Mutating a minibinder against an arginine repressor

The target is the arginine repressor from Planctomycetota bacterium.

Target sequence: MSGRVRRQQVIAEILSRRPVASQEDLRACLHDRGIGVTQATLSRDLREIGALKTMRGYQLPSENGAGALGGTNGTPKPSPLSRALAGFVTSVEPAGNIIVLHTGPGHAQLVALEIDRAGMSGVVGCLAGDDTVFLAVTAIPRAREITREMRRMAELIDPSGAPR

Starting binder sequence: SFEEIASRFQRELQRMSPQRQEKFLDFFFKLARISGEHPEEVDRLEDKLDRLFEEGKVGSEEFRRAFARLLELIARSQGEELLELILRLLSN

Computed backbone of the complex, before any changes:
């Protein structure tokens, strides 16, 4: 078991007991357990384990029931992600475990922000340039599913599922 | 070479805010972990690159060499063409 996995397990244990107000507080909790981390490493760890920053501090969503943040159904109501995809994304293309989204100039950062906020299962990373967003996805079949979903949300395919 | 590719990524990285630099590194660490190969080496590279980032040394030669090794690990599992694709799209 790598030090990263052990560290993330300790973070999850800490957050399972109570929310922690800040990353500085969490670094102190880790330090008390003999674990030193940089802020960049801690920020990445929190995202990898699915921790959320709320008004009460950092906390983990419950696995099944409470982990359904903002999503109770597949309602056709536009989410902020759906609006960003429809408004700014011009193409979505898979490349193995990577999904490439093209936007108009200057819009990639907004699109990437909405993807991060949506917390899509299987998306472990998001990188934005000026007009391009790259997603790292854990599995190729999941990347294909996400591509289809994003194309639909961006209105790049017919609602019947036929490519345009 | 991977050091040349890393130098090109490093130039893009130096044009970014620290927040974007952090997300840039995070993306590549995650990409390197997808194959499940060499997990201990990826962890060590992450620790080194994060330290250099926190010290403001993303433009250093030490950073470039560590990042080049990370890119090499990615290319072995996913192909060098992917790195060039990402770099071309980021450079536009």
């Amino acid at each position: 078991m790598s030090g990263r996995v052990r560290r993330q397990q300790v973070i999850a244990e800490i957050l399972s007991r109570r929310p922690v107000a800040s990353q500085e507080d969490l670094r102190a909790c880790l330090h008390d357990r003999g674990i030193g981390v940089t802020q960049a490493t801690l920020s990445r760890d929190l995202r990898e384990i699915g921790a959320l920053k709320t008004m009460r501090g950092y906390q983990l969503p419950s696995e099944n029931g409470a982990g359904a943040l903002g999503g109770t159904n597949g309602t056709p109501k536009p989410s902020p992600l759906s609006r960003a995809l429809a408004g700014f994304v011009t193409s979505v293309e898979p490349a193995g475990n990577i999904i490439v989204l093209h936007t108009g100039p200057g819009h990639a950062q907004l699109v990437a922000l909405e993807i991060d906020r949506a917390g899509m299962s299987g998306v472990v990373g998001c990188l934005a340039g000026d007009d391009t967003v790259f997603l790292a996805v854990t599995a190729i079949p999941r990347a294909r599913e996400i591509t289809r979903e994003m194309r639909r949300m961006a209105e790049l395919i017919d609602p019947s599922g036929a490519p345009r | 070479s991977f050091e040349e590719i890393a130098s090109r990524f490093q130039r893009e990285l130096q044009r970014m805010s620290p927040q974007r630099q952090e997300k840039f590194l995070d993306f590549f660490f995650k990409l390197a972990r997808i194959s499940g190969e060499h997990p201990e080496e990826v962890d060590r590279l992450e620790d080194k690159l994060d330290r250099l980032f926190e010290e403001g040394k993303v433009g250093s030669e030490e950073f470039r060499r560590a990042f080049a090794r990370l890119l090499e690990l990615i290319a072995r599992s996913q192909g060098e063409e992917l790195l060039e694709l990402i770099l071309r799209l980021l450079s536009n």

Every structure and binding outcome described here is a computational prediction, not a measurement.

What happens when the starting binder takes two mutations, F to N at position 28 and K to R at position 30? Result: predicted affinity stays about level, and the starting design remains the reference, the running best on which each variant is built. The start has no reliable bound pose to compare with. In the variant, binder N28 makes no steady target contact. Binder R30 forms a salt bridge with target E48, packs against V124 and hydrogen-bonds to its backbone, but also lies near the like-charged R47, which may offset those contacts.

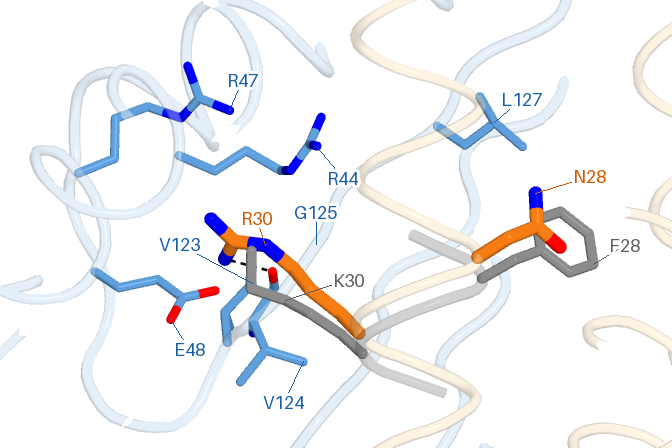
The binder's K to R at position 30 and F to N at position 28, with old side chains gray, new ones orange, and target residues including R47, E48 and V124 blue. These views use one predicted model apiece and draw its polar contacts as dashes; the description keeps to bonds found in a majority of the models.

What does K to R at position 30 do alone? Result: there is no appreciable change in predicted affinity, and the reference stands. The mutation keeps the positive charge in the binder's second helix, and neither version settles into a dependable pose.

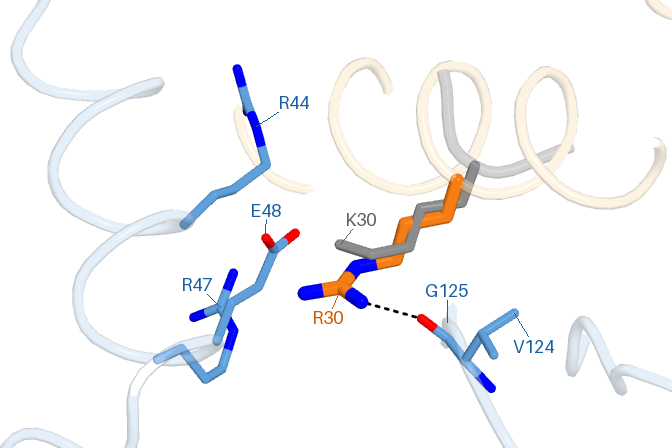
K to R at binder position 30, with target R44, R47, E48 and V124.

How does F to M at position 53 fare? Result: predicted affinity rises, and this variant becomes the reference. The binder now has a pose that can be read, in which M53, on its third helix, only grazes target A40. A flexible methionine may be easier to accommodate than a rigid ring, but so light a contact does not explain the gain.

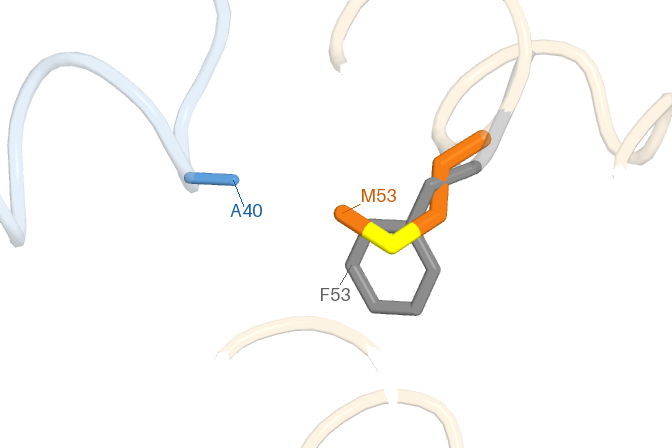
F to M at binder position 53, with target A40.

What follows from F to A at position 27? Result: predicted affinity falls sharply, so the mutation is dropped. In the reference, binder F27 reaches from the second helix onto the target's strands, packing against I98, G125, C126, L127, F134, L135 and A136. With alanine, no reliable pose remains. A methyl group cannot cover this largely nonpolar patch, which suggests that the ring anchors the interface.

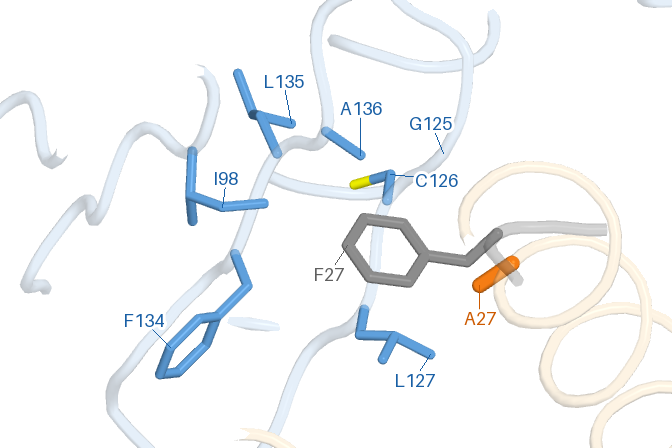
F to A at binder position 27, with target residues including I98, L127, F134 and A136.

What if D to S at position 50 is combined with Q to E at position 78? Result: a large fall in predicted affinity leaves the reference in place. Binder D50 had packed against target T38, hydrogen-bonded to T41 and formed a salt bridge with R44, while binder Q78 had brushed target N97. The variant cannot be placed with confidence. One mutation removes a negative charge and the other adds one, and their effects cannot be separated here.

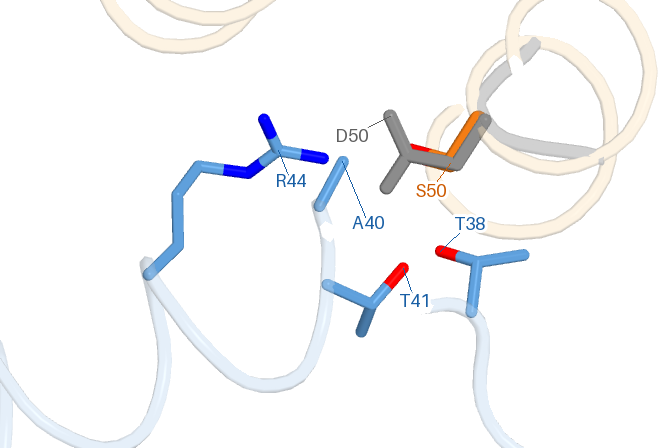
D to S at binder position 50, with the variant laid onto the earlier pose beside target T38, A40, T41 and R44.

Does E to N at position 40 make a difference? Result: predicted affinity is essentially unchanged, and the mutation is not kept. Binder E40 has no steady partner on the target, and N40 only skims target S2, so this position appears peripheral. Elsewhere, binder L90 loses its packing against target L127 at no evident cost.

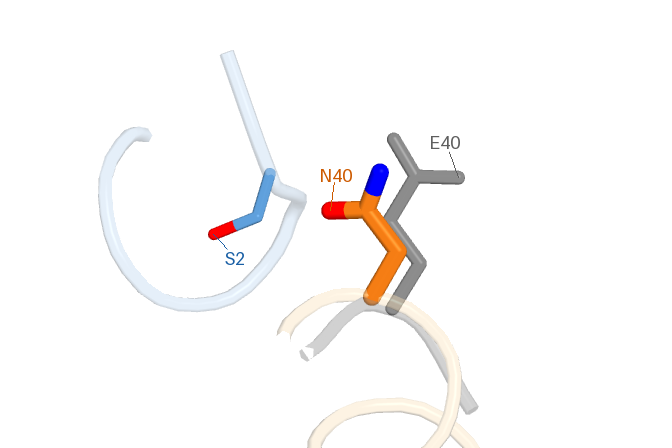
E to N at binder position 40, with target S2.

What about D to T at position 50? Result: predicted affinity holds about steady, and the reference keeps its aspartate. Binder T50 retains none of the contacts with target T38, T41 and R44. Salt bridges from binder E22 to target R44 and R47, and from binder D26 to target R47, also disappear. These charge pairs may contribute little overall, perhaps because water competes for them. Losing the charge at position 50 is therefore unlikely to be the whole explanation for the earlier double mutation's fall.

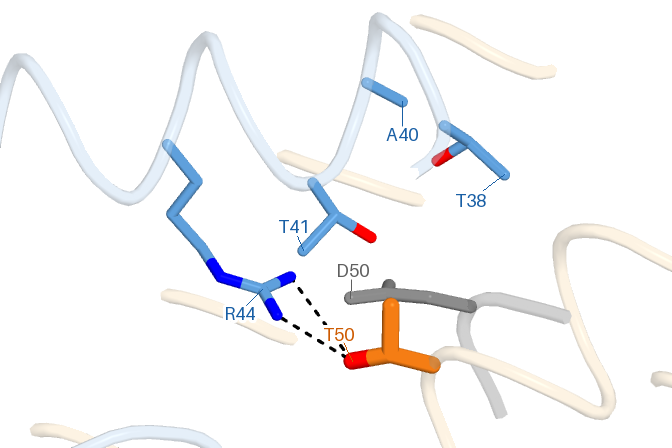
D to T at binder position 50, with target T38, A40, T41 and R44.

How does the binder respond to F to I at position 24 together with I to F at position 86? Result: predicted affinity rises greatly, and both mutations join the reference. Each position keeps its partner, with binder 24 against target L127 and binder 86 against target F134. Around them, binder I34 gains packing against target V124, binder L85 against target F134, and binder Q78 gains a hydrogen bond to target N97. Binder E22, L31 and L90 lose contacts with target R47, A136 and L127, respectively. Moving the aromatic bulk plausibly seats the helices better on the strands, though neither mutation can be credited alone.

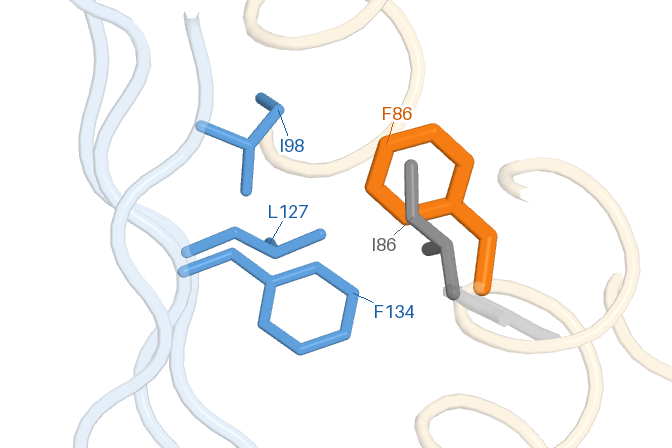
I to F at binder position 86, with target I98, L127 and F134.

What is the effect of I to H at position 34? Result: predicted affinity falls steeply, and the isoleucine stays. Binder I34, on the second helix, packs against target N97, V124 and T138, whereas the histidine variant has no trustworthy pose. A flat, polar ring is probably a poor match for a site that holds a compact, branched hydrocarbon.

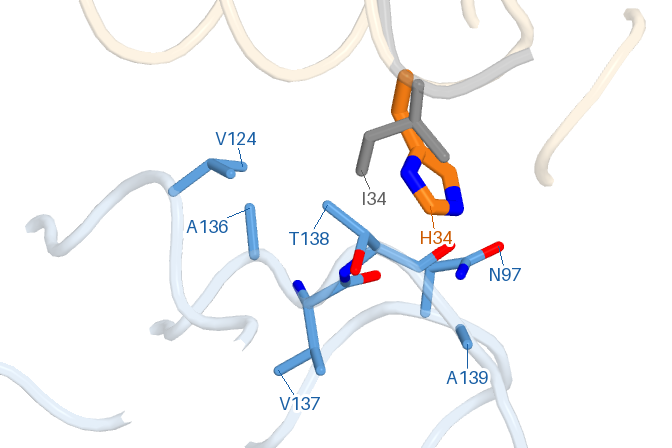
I to H at binder position 34, with the variant laid onto the earlier pose near target N97, V124 and T138.

And I to M at position 34, paired with N to Y at position 92? Result: predicted affinity again falls a long way, so neither is carried forward. The reference has the packing of binder I34 and a hydrogen bond from the binder's terminal N92 to target D131, but the variant yields no reliable pose. Methionine is nonpolar yet unbranched, so shape may matter at 34, although the tyrosine could also be responsible.

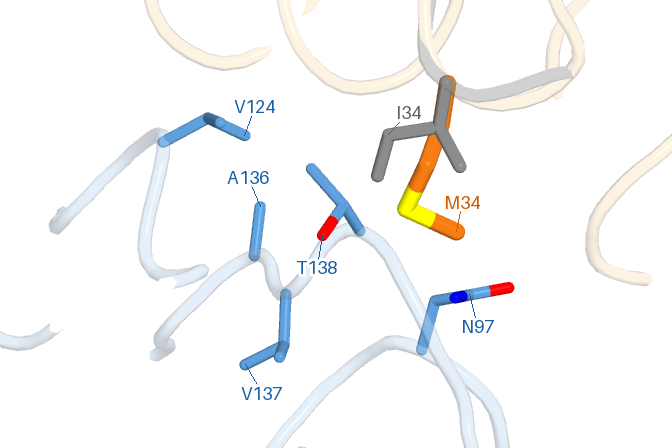
I to M at binder position 34, with the variant laid onto the earlier pose near target N97, V124 and T138.

What comes of L to M at position 85? Result: little changes in predicted affinity, and the leucine is retained. Binder L85, on the fifth helix, packs against target F134, and the longer methionine reaches V100 as well. The site seems to accept either aliphatic side chain without rewarding the extra reach.

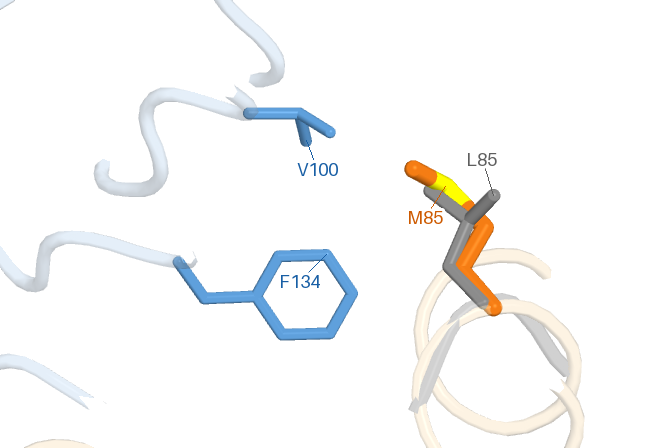
L to M at binder position 85, with the old binder laid onto the new pose beside target V100 and F134.

Where does L to F at position 89 lead? Result: the variant becomes the reference, with a rise in predicted affinity. Binder L89 packs against target L127, G129, T132 and F134, and phenylalanine keeps all of these while adding A128. The broader ring probably covers this stretch of strand and loop more fully. The gain comes even though binder D26 now sits near the like-charged target E48.

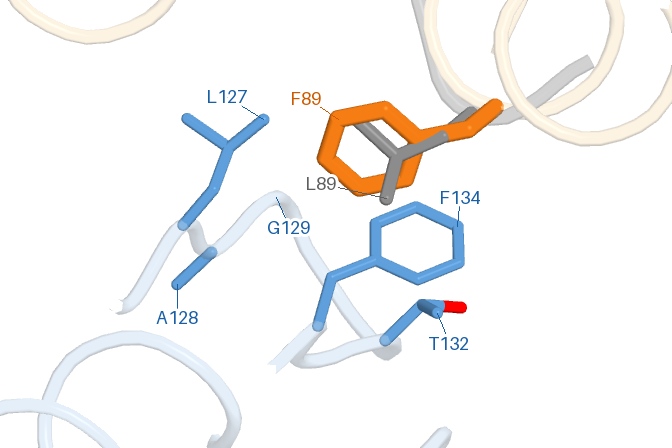
L to F at binder position 89, with target L127, A128, G129, T132 and F134.

How does I to L at position 34 compare? Result: predicted affinity falls markedly, and the reference is unchanged. Binder L34 still touches target N97 and T138 but no longer V124. Leucine has the same atoms as isoleucine and branches farther from the backbone. Together with the histidine and methionine variants, this suggests that the site depends on isoleucine's particular shape.

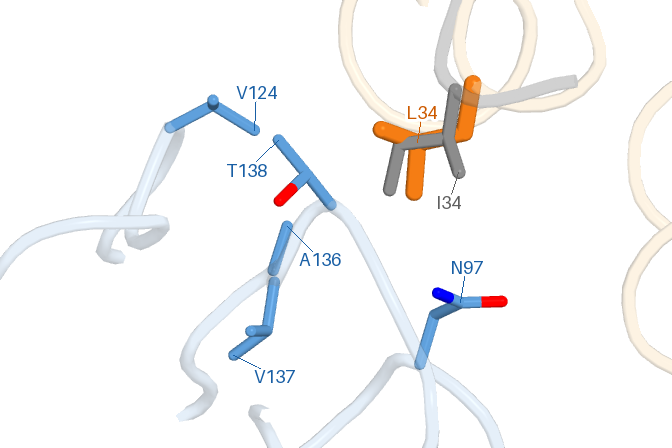
I to L at binder position 34, with target residues including N97, V124 and T138.

What does L to Y at position 85 bring? Result: predicted affinity falls, and the mutation is set aside. Binder Y85 keeps the packing against target F134, adds V100 and hydrogen-bonds to H102, while binder E22 loses its packing against target A40. The added contacts do not account for the outcome. A rigid, bulky ring may disturb the fit where flexible methionine does not.

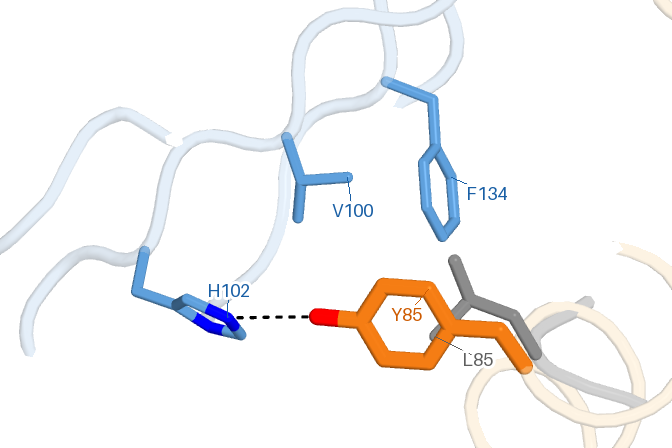
L to Y at binder position 85, with target V100, H102 and F134.

What happens when I to L at position 34 accompanies L to M at position 85? Result: there is a fall in predicted affinity, and neither is kept. Binder L34 holds only target N97, losing V124 and T138, while binder M85 adds target V100 to F134. The leucine is the likely cause, given its effect alone. The fall is milder this time, so the methionine may partly compensate.

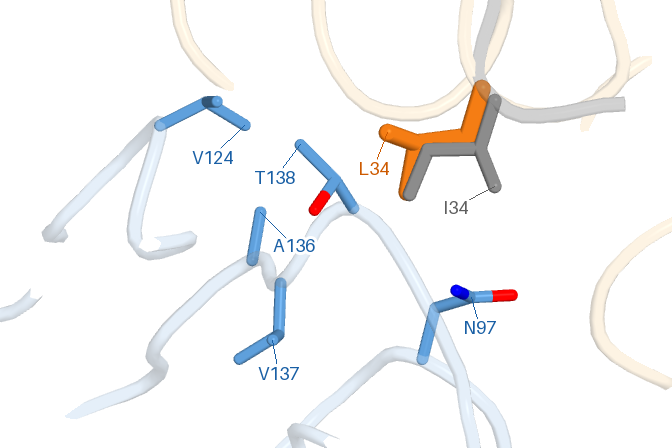
I to L at binder position 34, with target residues including N97, V124 and T138.

What does L to M at position 82 do? Result: predicted affinity remains much the same, and the reference holds. Either side chain on the binder's fifth helix packs against target I98, so the two seem interchangeable. Elsewhere, binder D43 gains a salt bridge with target R4, and binder D26 moves clear of target E48. Against that, binder K30 nears the like-charged target R47, and binder F27 loses contact with target I98. These shifts may cancel out.

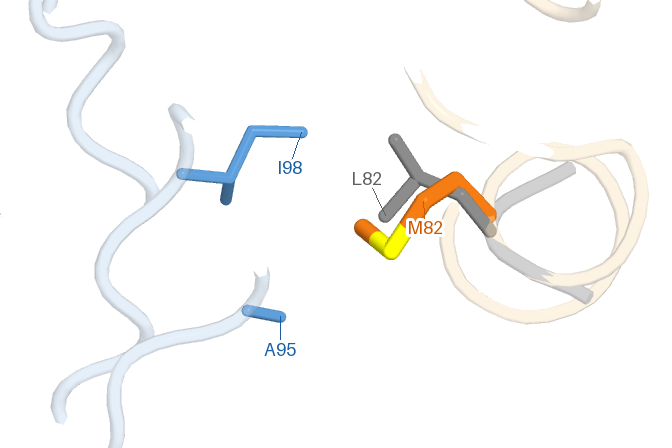
L to M at binder position 82, with target A95 and I98.

The best design overall carries F to I at position 24, F to M at position 53, I to F at position 86 and L to F at position 89. Its predicted affinity is far above that of the start, and its interface is modelled with confidence.

Final binder sequence: SFEEIASRFQRELQRMSPQRQEKILDFFFKLARISGEHPEEVDRLEDKLDRLMEEGKVGSEEFRRAFARLLELIARSQGEELLELFLRFLSN

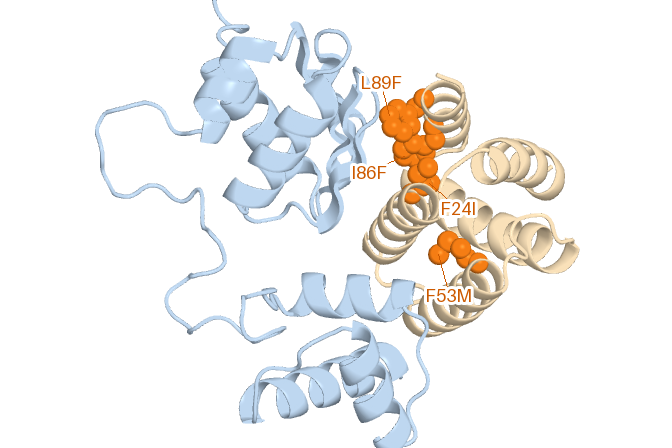
The final complex, with the target pale blue, the binder pale orange and the side chains that differ from the start as orange spheres.

The predictions favor a binder that covers the target's nonpolar strands with well-fitted side chains. The clearest needs are a large ring at binder position 27, over target I98, L127 and F134, and isoleucine at 34, against target N97, V124 and T138. They also favor phenylalanine at 89, the pairing of I24 with F86, and methionine at 53. Leucine or methionine serves at 82 and 85. Binder D26, E46 and D50 complement target R44, although the charge at 50 appears dispensable. The changes to avoid are shrinking binder F27, reshaping I34, placing tyrosine at 85 and combining S50 with E78.